# Substitutions in a minibinder against a Rhodobacterales ester cyclase

The target is an ester cyclase from Rhodobacterales, and the sequence used here may be a single domain of it.

Target sequence: MTETTEPLYRGYIDCLNTRDWARLGAFIDRDVDYNGTRIGLEGYRAMLERDVAAIPDLRFVIALLVCDARKVAARLVFDVTPTGLLFDLPVNGRRVRFTENVFYEVEAGKIRRVWSLIDTDAIAAQL

The site lies mostly on the target's β-strands. Leu64, Leu65, Val66, Ala73 and Ala74 offer a nonpolar surface, accompanied by charged Lys71 and Arg75, polar Asn101, and hydrophobic Val102 and Phe103.

The starting design, a 64-residue minibinder: SEEEERDRALFPEVLEFVRWVAPRNGGRPFRLIVDGVSLRIDPGESLEEQAQELVRMASEARNQ

Structure prediction before any mutation:
Amino acid sequence: MTETTEPLYRGYIDCLNTRDWARLGAFIDRDVDYNGTRIGLEGYRAMLERDVAAIPDLRFVIALLVCDARKVAARLVFDVTPTGLLFDLPVNGRRVRFTENVFYEVEAGKIRRVWSLIDTDAIAAQL
Amino acid sequence: SEEEERDRALFPEVLEFVRWVAPRNGGRPFRLIVDGVSLRIDPGESLEEQAQELVRMASEARNQ
């Protein structure tokens, strides 16, 4: 029942969790769109680097997963300790748990479009 | 028990997620994977009942 996108996505998550930015282009299209904006691979890498800088213990955990031939949807869970501001919230070293729902379109074996929704209300409620 | 707490916490997470996915997937059926088990979700049927079934399947898989 596993679609061909499942190995791709699990490899992508491993790439993120090992901070293997040199491999990111194997998973993310050069012209990737993020939340309606074409930020491209370089913008995508820069975003992830900022995330890791804000959250040194960042780890992406897949809780729920949908894969088909050209689409992935995931619910990601985070249990992390940001050192300062996160999404303009003053987390400042508190441990927080929150989720992200994310939908992906895959083309030619790479992630081409991403729509991400982070539960920032959950973060705010823990401060 | 820890398993019962996990199932109680899992059900609302699954239900919220399938409700979020269904319109973005054009109302078409899709396969949801949790803890190594999967179920074909049909948005034309009750999402609540399907989420309950998947949680039960995941619980049974953990106990085998």

The binder meets this site with its first helix and first strand. Each mutant is made from the best design so far and compared with it. All structures and outcomes here are computed by a structural model, so they are plausible predictions that no experiment has checked.

## Phe17 to Ser

Changing Phe17 to Ser ranks far worse. In the starting design, this ring projects from the first helix onto the target's Leu64, Ala73, Ala74, Arg75 and Asn101. With serine, the model cannot place the binder reliably, probably because a small polar group cannot replace that broad nonpolar contact.

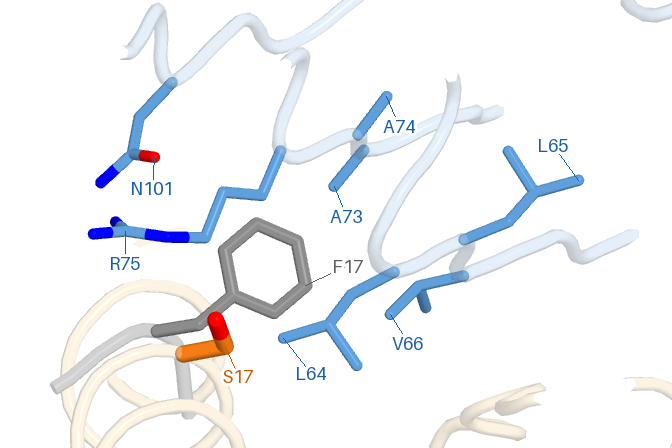
Phe17 to Ser, with the old side chain in gray, the new one in orange, and target residues including Leu64, Ala73 and Arg75 in blue. Only one of the repeated predictions is pictured each time, with dashes for its possible hydrogen bonds; the text counts only contacts that most of the models share.

## Arg31 to Met

Arg31 to Met leaves the ranking about the same and is not kept. Both side chains, on the binder's first strand, only graze the target's Leu65, Val66 and Cys67, and arginine also brushes its Met1. The charge here seems to matter little.

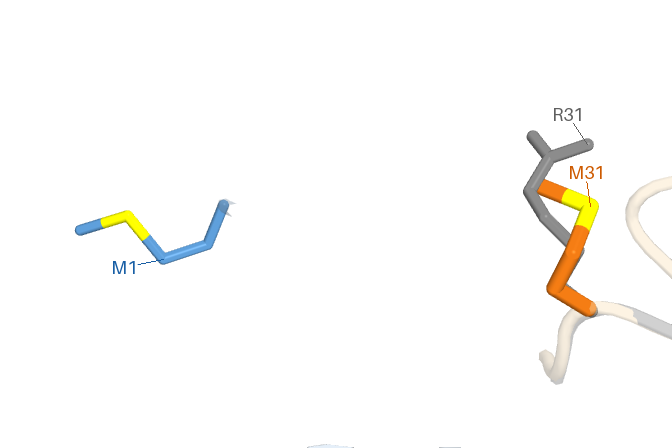
Arg31 to Met, shown with the target's Met1.

## Glu16 to Gln

The predicted effect of Glu16 to Gln is positive, and the substitution is carried forward. In the first helix, glutamate forms a salt bridge with the target's Arg75 and a hydrogen bond to its Asn101. Glutamine keeps the hydrogen bond and gives up the bridge. The binder's Glu13 already pairs with that arginine, so a second acid may not repay the cost of shedding its water.

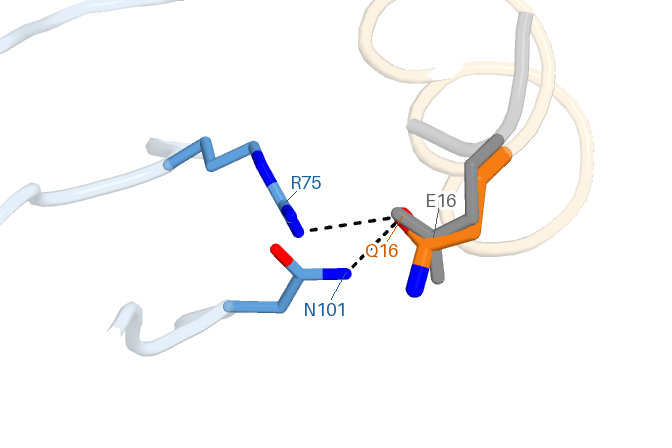
Glu16 to Gln beside the target's Arg75 and Asn101.

## Leu54 to Phe

The Leu54 to Phe mutant ranks lower. Leucine, in the second helix, has no lasting contact with the target, while phenylalanine just reaches the target's Leu64. The binder's Trp20 gains contact with target Leu117, but its Leu32 loses contact with target Leu64 and Val66. The larger ring may disturb how the strand sits.

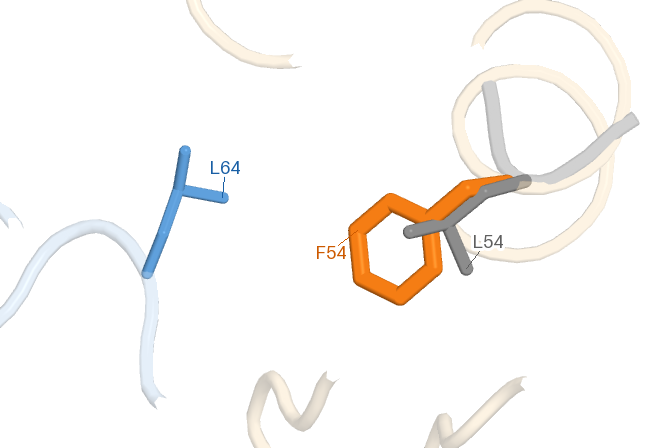
Leu54 to Phe with the target's Leu64.

## Trp20 to Glu

Trp20 to Glu has a strongly negative predicted effect. The indole extends from the first helix across the target's Asn101, Val102 and Phe103, whereas glutamate offers only a hydrogen bond to Asn101. The binder's Val21 also leaves target Ala73. A polar link appears to be a poor trade for a wide aromatic face.

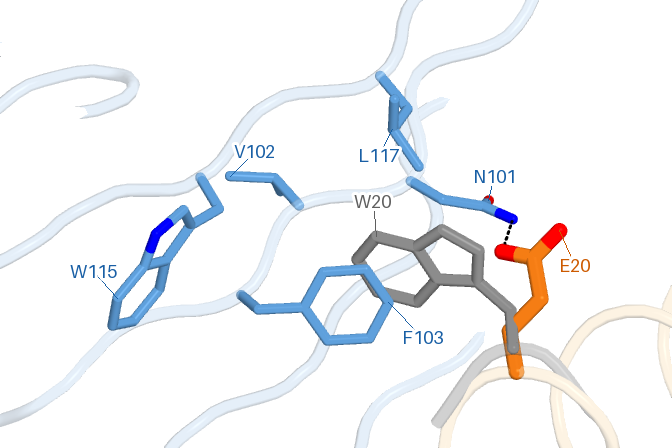
Trp20 to Glu near the target's Asn101, Val102 and Phe103.

## Phe17 to Tyr

With Phe17 to Tyr, the design underperforms badly in silico. Tyrosine keeps the ring and adds only a hydroxyl, yet no dependable binding arrangement emerges. The surface around the target's Leu64, Ala73 and Ala74 may lack the room or a hydrogen-bond partner for that group.

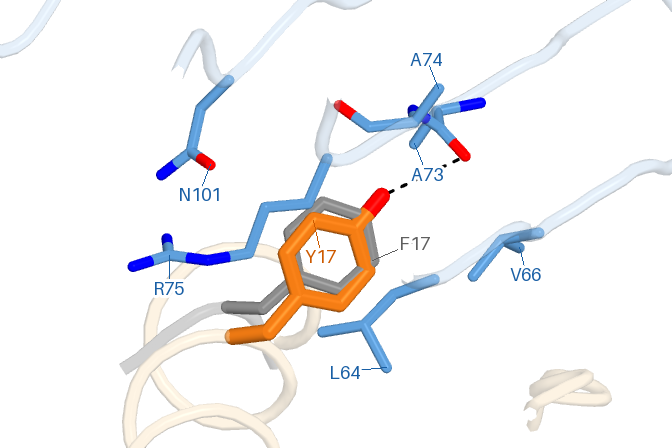
Phe17 to Tyr among the target's Leu64, Ala73, Ala74 and Asn101.

## Glu13 to Pro and Arg31 to Met

Together, Glu13 to Pro and Arg31 to Met rank far lower. Proline touches the target's Arg75 but cannot form glutamate's salt bridge, and the binder's Leu32 loses target Leu64. Met31 keeps the same glancing contacts and was neutral on its own earlier. Proline, which also lacks the backbone NH used in helical hydrogen bonds, is therefore the likelier cause.

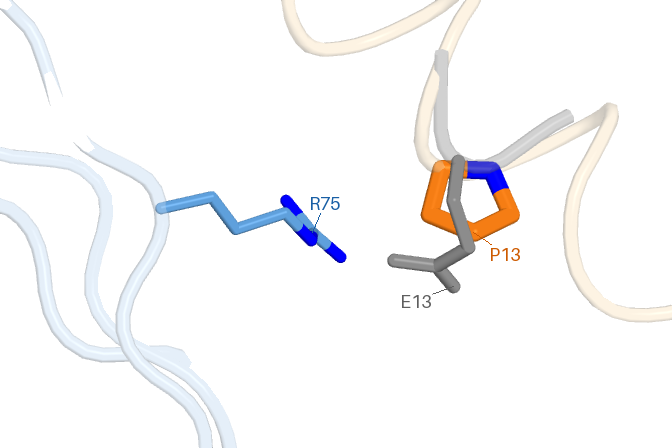
Glu13 to Pro next to the target's Arg75.

## Glu13 to Gln and Phe17 to His

Pairing Glu13 to Gln with Phe17 to His ranks much worse. The first removes the charge facing the target's Arg75, and the second puts a smaller, more polar ring where phenylalanine covered nonpolar surface. The binder's placement becomes uncertain, and either change could contribute.

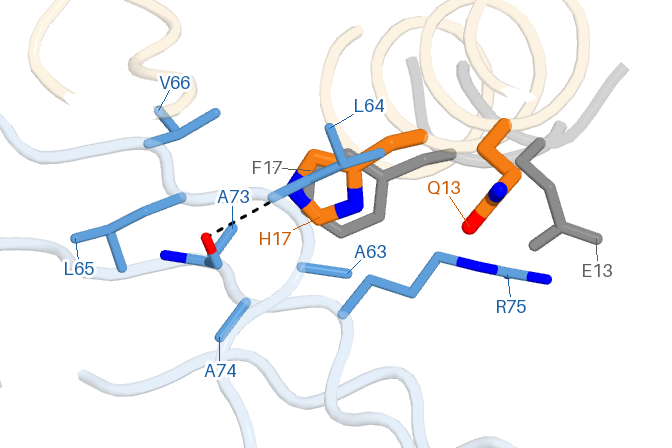
Phe17 to His and Glu13 to Gln with the target's Leu64, Ala73 and Arg75.

## Pro12 to Arg and Val14 to Ile

The mutant carrying Pro12 to Arg and Val14 to Ile outperforms the best design so far in silico, and both substitutions are kept alongside Gln16. Position 12 makes no persistent target contact before or after, while position 14 rests against the target's Leu64 in both forms. Removing proline may steady the first helix, and isoleucine's extra carbon may improve the fit, but neither effect is isolated.

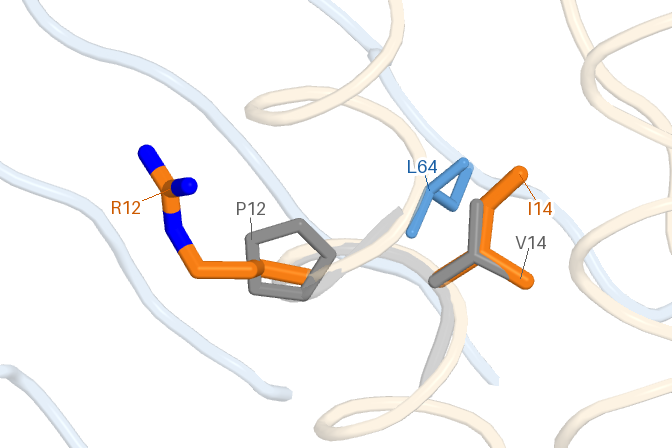
Val14 to Ile and Pro12 to Arg, shown with the target's Leu64.

## Phe17 to Met and Val34 to Lys

Phe17 to Met with Val34 to Lys has a large negative predicted effect. Both original residues touch the target's Leu64, one from the helix and one from the strand, and the mutant has no trustworthy docked position. Methionine lacks the flat ring and lysine brings charge to a nonpolar contact, so both are plausible causes.

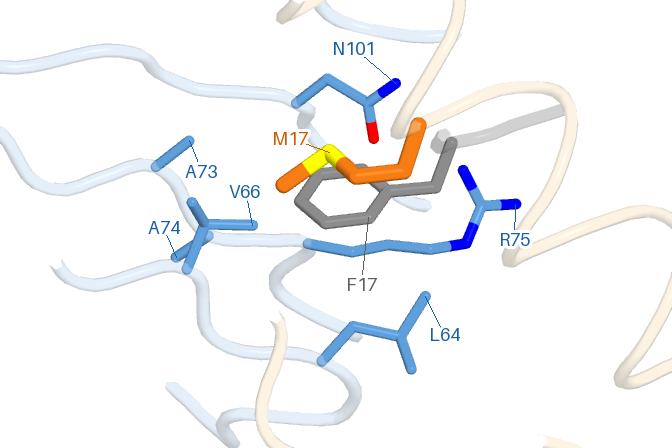
Phe17 to Met amid the target's Leu64, Val66 and Ala73.

## Trp20 to Tyr and Ile33 to Phe

Combining Trp20 to Tyr and Ile33 to Phe ranks far lower. Tyrosine still lies against the target's Asn101, Val102 and Phe103, and adds hydrogen bonds to the target backbone at Asn101, Phe103 and Trp115. Phe33 retains isoleucine's packing and backbone-to-backbone hydrogen bond with target Leu65. These contacts do not explain the drop.

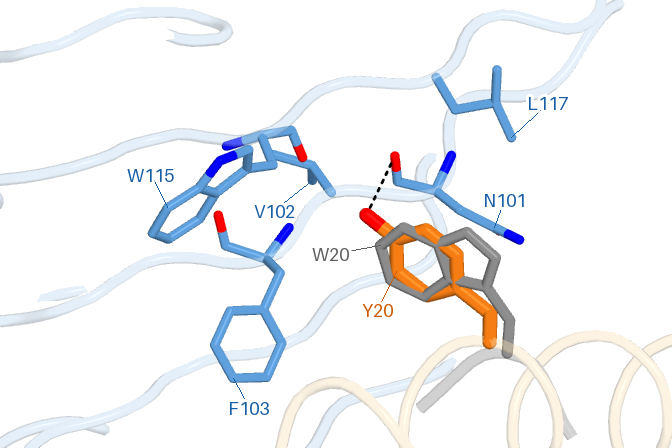
Trp20 to Tyr with the target's Asn101, Phe103 and Trp115.

## Trp20 to Tyr and Phe30 to Leu

Trp20 to Tyr with Phe30 to Leu underperforms by a wide margin in silico. Here tyrosine keeps the target's Asn101 but loses its Val102 and Phe103, while leucine, like phenylalanine, meets target Val66. Both replacements are smaller and may bury less surface, though their shares cannot be separated.

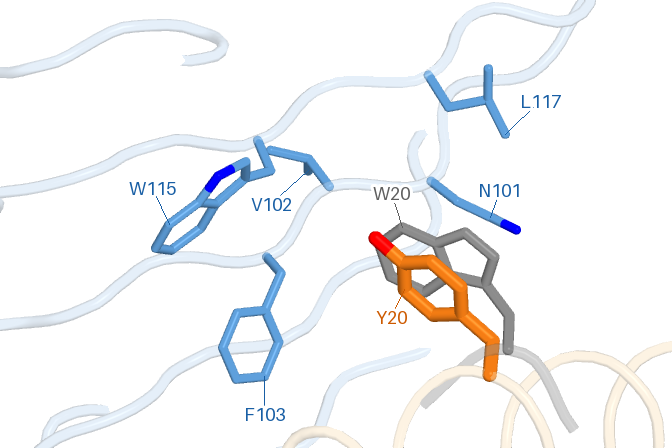
Trp20 to Tyr beside the target's Asn101, Val102 and Phe103.

## Phe30 to Ile

On its own, Phe30 to Ile ranks far worse. This strand position still contacts the target's Val66, but the binder's nearby Leu32 loses target Leu64. The aromatic ring may support the surrounding packing in a way that a smaller, branched side chain cannot.

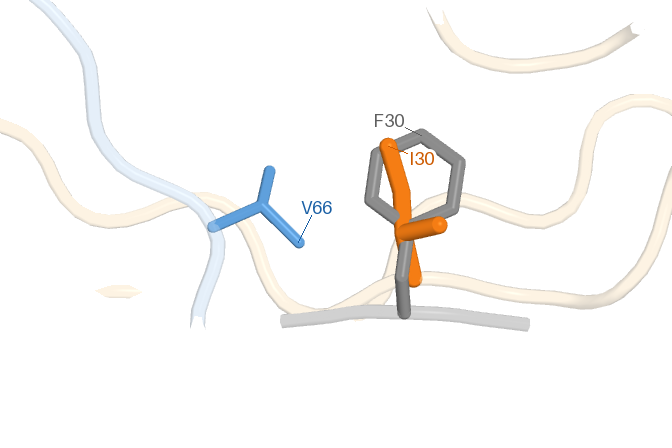
Phe30 to Ile next to the target's Val66.

## Glu13 to Trp and Gln16 to Asp

The predicted effect of Glu13 to Trp plus Gln16 to Asp is strongly negative. Tryptophan trades the salt bridge for contact with the target's Ala63, Arg75, Val77 and Thr99. Gln16 by now only skims target Arg75, and aspartate makes no stable contact. The binder's Ile14 also loses target Leu64. The added bulk apparently fails to make up for these losses.

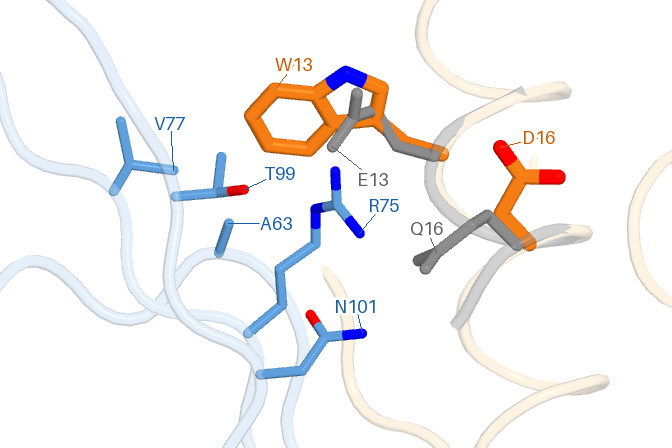
Glu13 to Trp and Gln16 to Asp with the target's Ala63, Arg75, Val77 and Thr99.

## Phe17 to Leu

Phe17 to Leu ranks much lower. Without the ring that spans the target's Leu64, Ala73 and their neighbours, the model finds no convincing complex. Leucine is also hydrophobic, which suggests that this position depends on size and flatness as well.

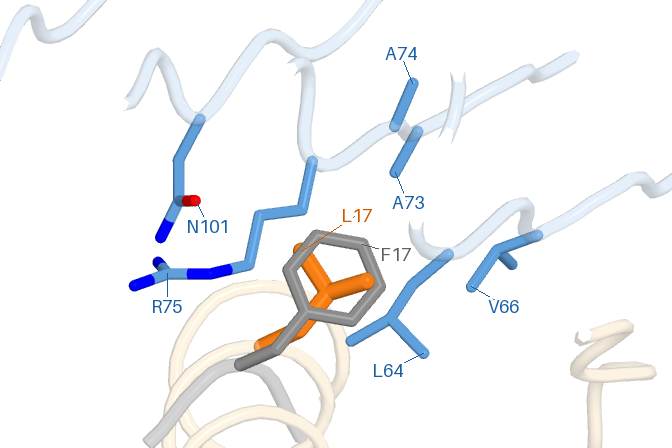
Phe17 to Leu among the target's Leu64, Ala73, Ala74 and Arg75.

## Phe17 to Glu and Ile33 to Lys

A mutant with Phe17 to Glu and Ile33 to Lys ranks far worse. Charges replace both the helix's ring and the strand side chain lying against the target's Leu65, and the binding geometry is left unresolved. The cost of burying charge on nonpolar surface could apply at either position.

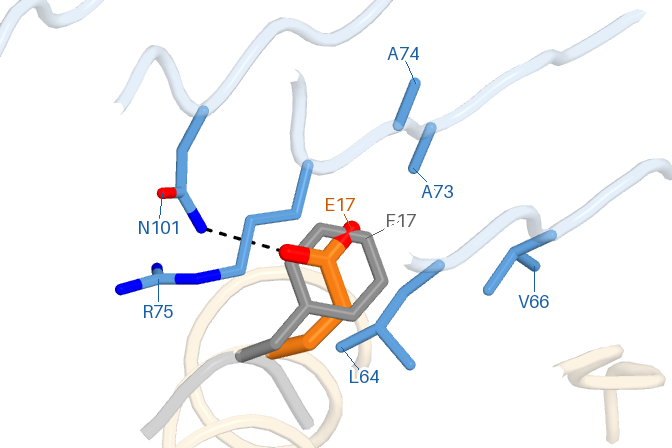
Phe17 to Glu near the target's Leu64, Ala73 and Arg75.

## Leu32 to Tyr

Leu32 to Tyr underperforms severely in silico. Leucine nestles against the target's Leu64 and Val66, whereas the tyrosine mutant cannot be positioned with confidence. A long, rigid side chain with a polar tip probably fits poorly against these aliphatic residues.

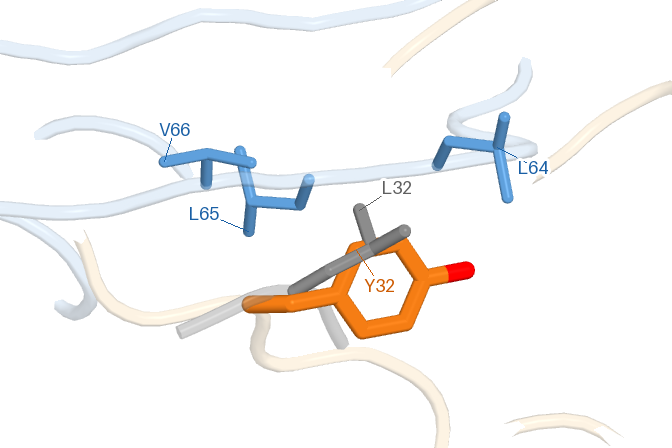
Leu32 to Tyr with the target's Leu64, Leu65 and Val66.

## Arg31 to Gly

Arg31 to Gly ranks lower. The faint contacts with the target's Leu65, Val66 and Cys67 persist, so they do not account for the result. Since methionine was tolerated here, a reasonable inference is that glycine's flexibility loosens the strand.

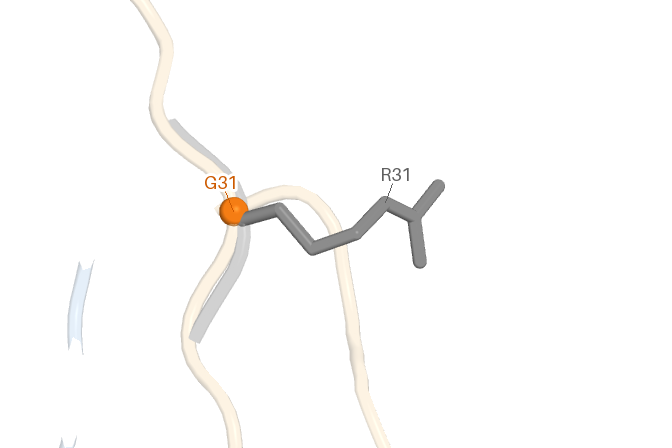
Arg31 to Gly, with no target residue near enough to be drawn.

## Phe17 to Asp and Arg31 to Ile

For Phe17 to Asp with Arg31 to Ile, the predicted effect is large and negative. No reliable complex is obtained. Arg31 lies only lightly against the target while Phe17 covers a broad patch, so the short, charged aspartate is the stronger suspect, although it is not tested alone.

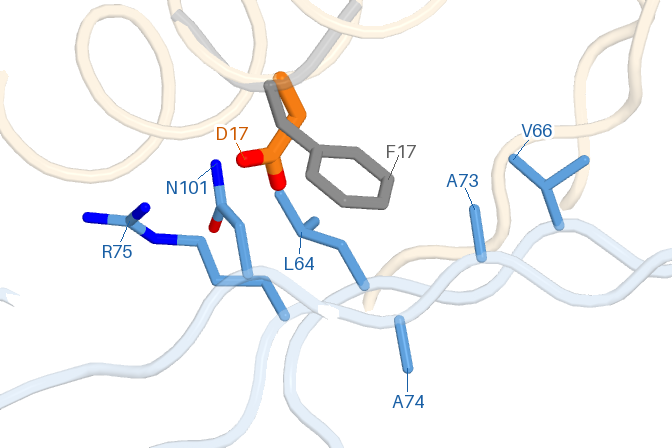
Phe17 to Asp, laid onto the earlier design's pose, with the target's Leu64, Ala73 and Arg75.

## The final design

The best design overall carries Pro12 to Arg, Val14 to Ile and Glu16 to Gln. It ranks far higher than the starting design, and its interface is predicted with confidence.

Final sequence: SEEEERDRALFREILQFVRWVAPRNGGRPFRLIVDGVSLRIDPGESLEEQAQELVRMASEARNQ

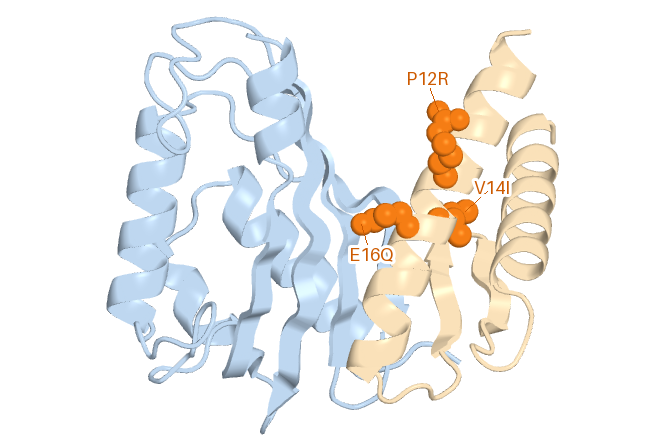
The whole final complex, with the target in pale blue, the binder in pale orange, and side chains that differ from the start as orange spheres.

## What this target wants from a binder

The predictions favor a helix that presents two aromatic side chains: Phe17 over the target's Leu64, Ala73 and Ala74, and Trp20 across its Asn101, Val102 and Phe103. Every mutant altering either ranks far worse, even with tyrosine or leucine alone at position 17. The binder's Ile14, Val21 and Arg24 extend this face to target Leu64, Ala73 and Phe103, respectively.

Among the helix's polar positions, the favored pattern is glutamate at 13, paired with the target's Arg75, and neutral glutamine at 16, although position 13 is only ever changed alongside another. Arg12 and Ile14 are supported as a pair.

On the strand, the predictions favor aromatic Phe30 against the target's Val66, and aliphatic Leu32 against its Leu64 and Val66. The binder's Ile33 bonds through its backbone to target Leu65, and its Val34 touches target Leu64, but neither is varied alone. Position 31 accepts arginine or methionine.

The modelled results argue against charge or smaller side chains at the aromatic positions, proline at 13, glycine at 31, and bulky rings at 32 or 54. They also caution against trading the existing fit for extra contacts, since mutants that gain hydrogen bonds or touch more of the target can still rank far lower.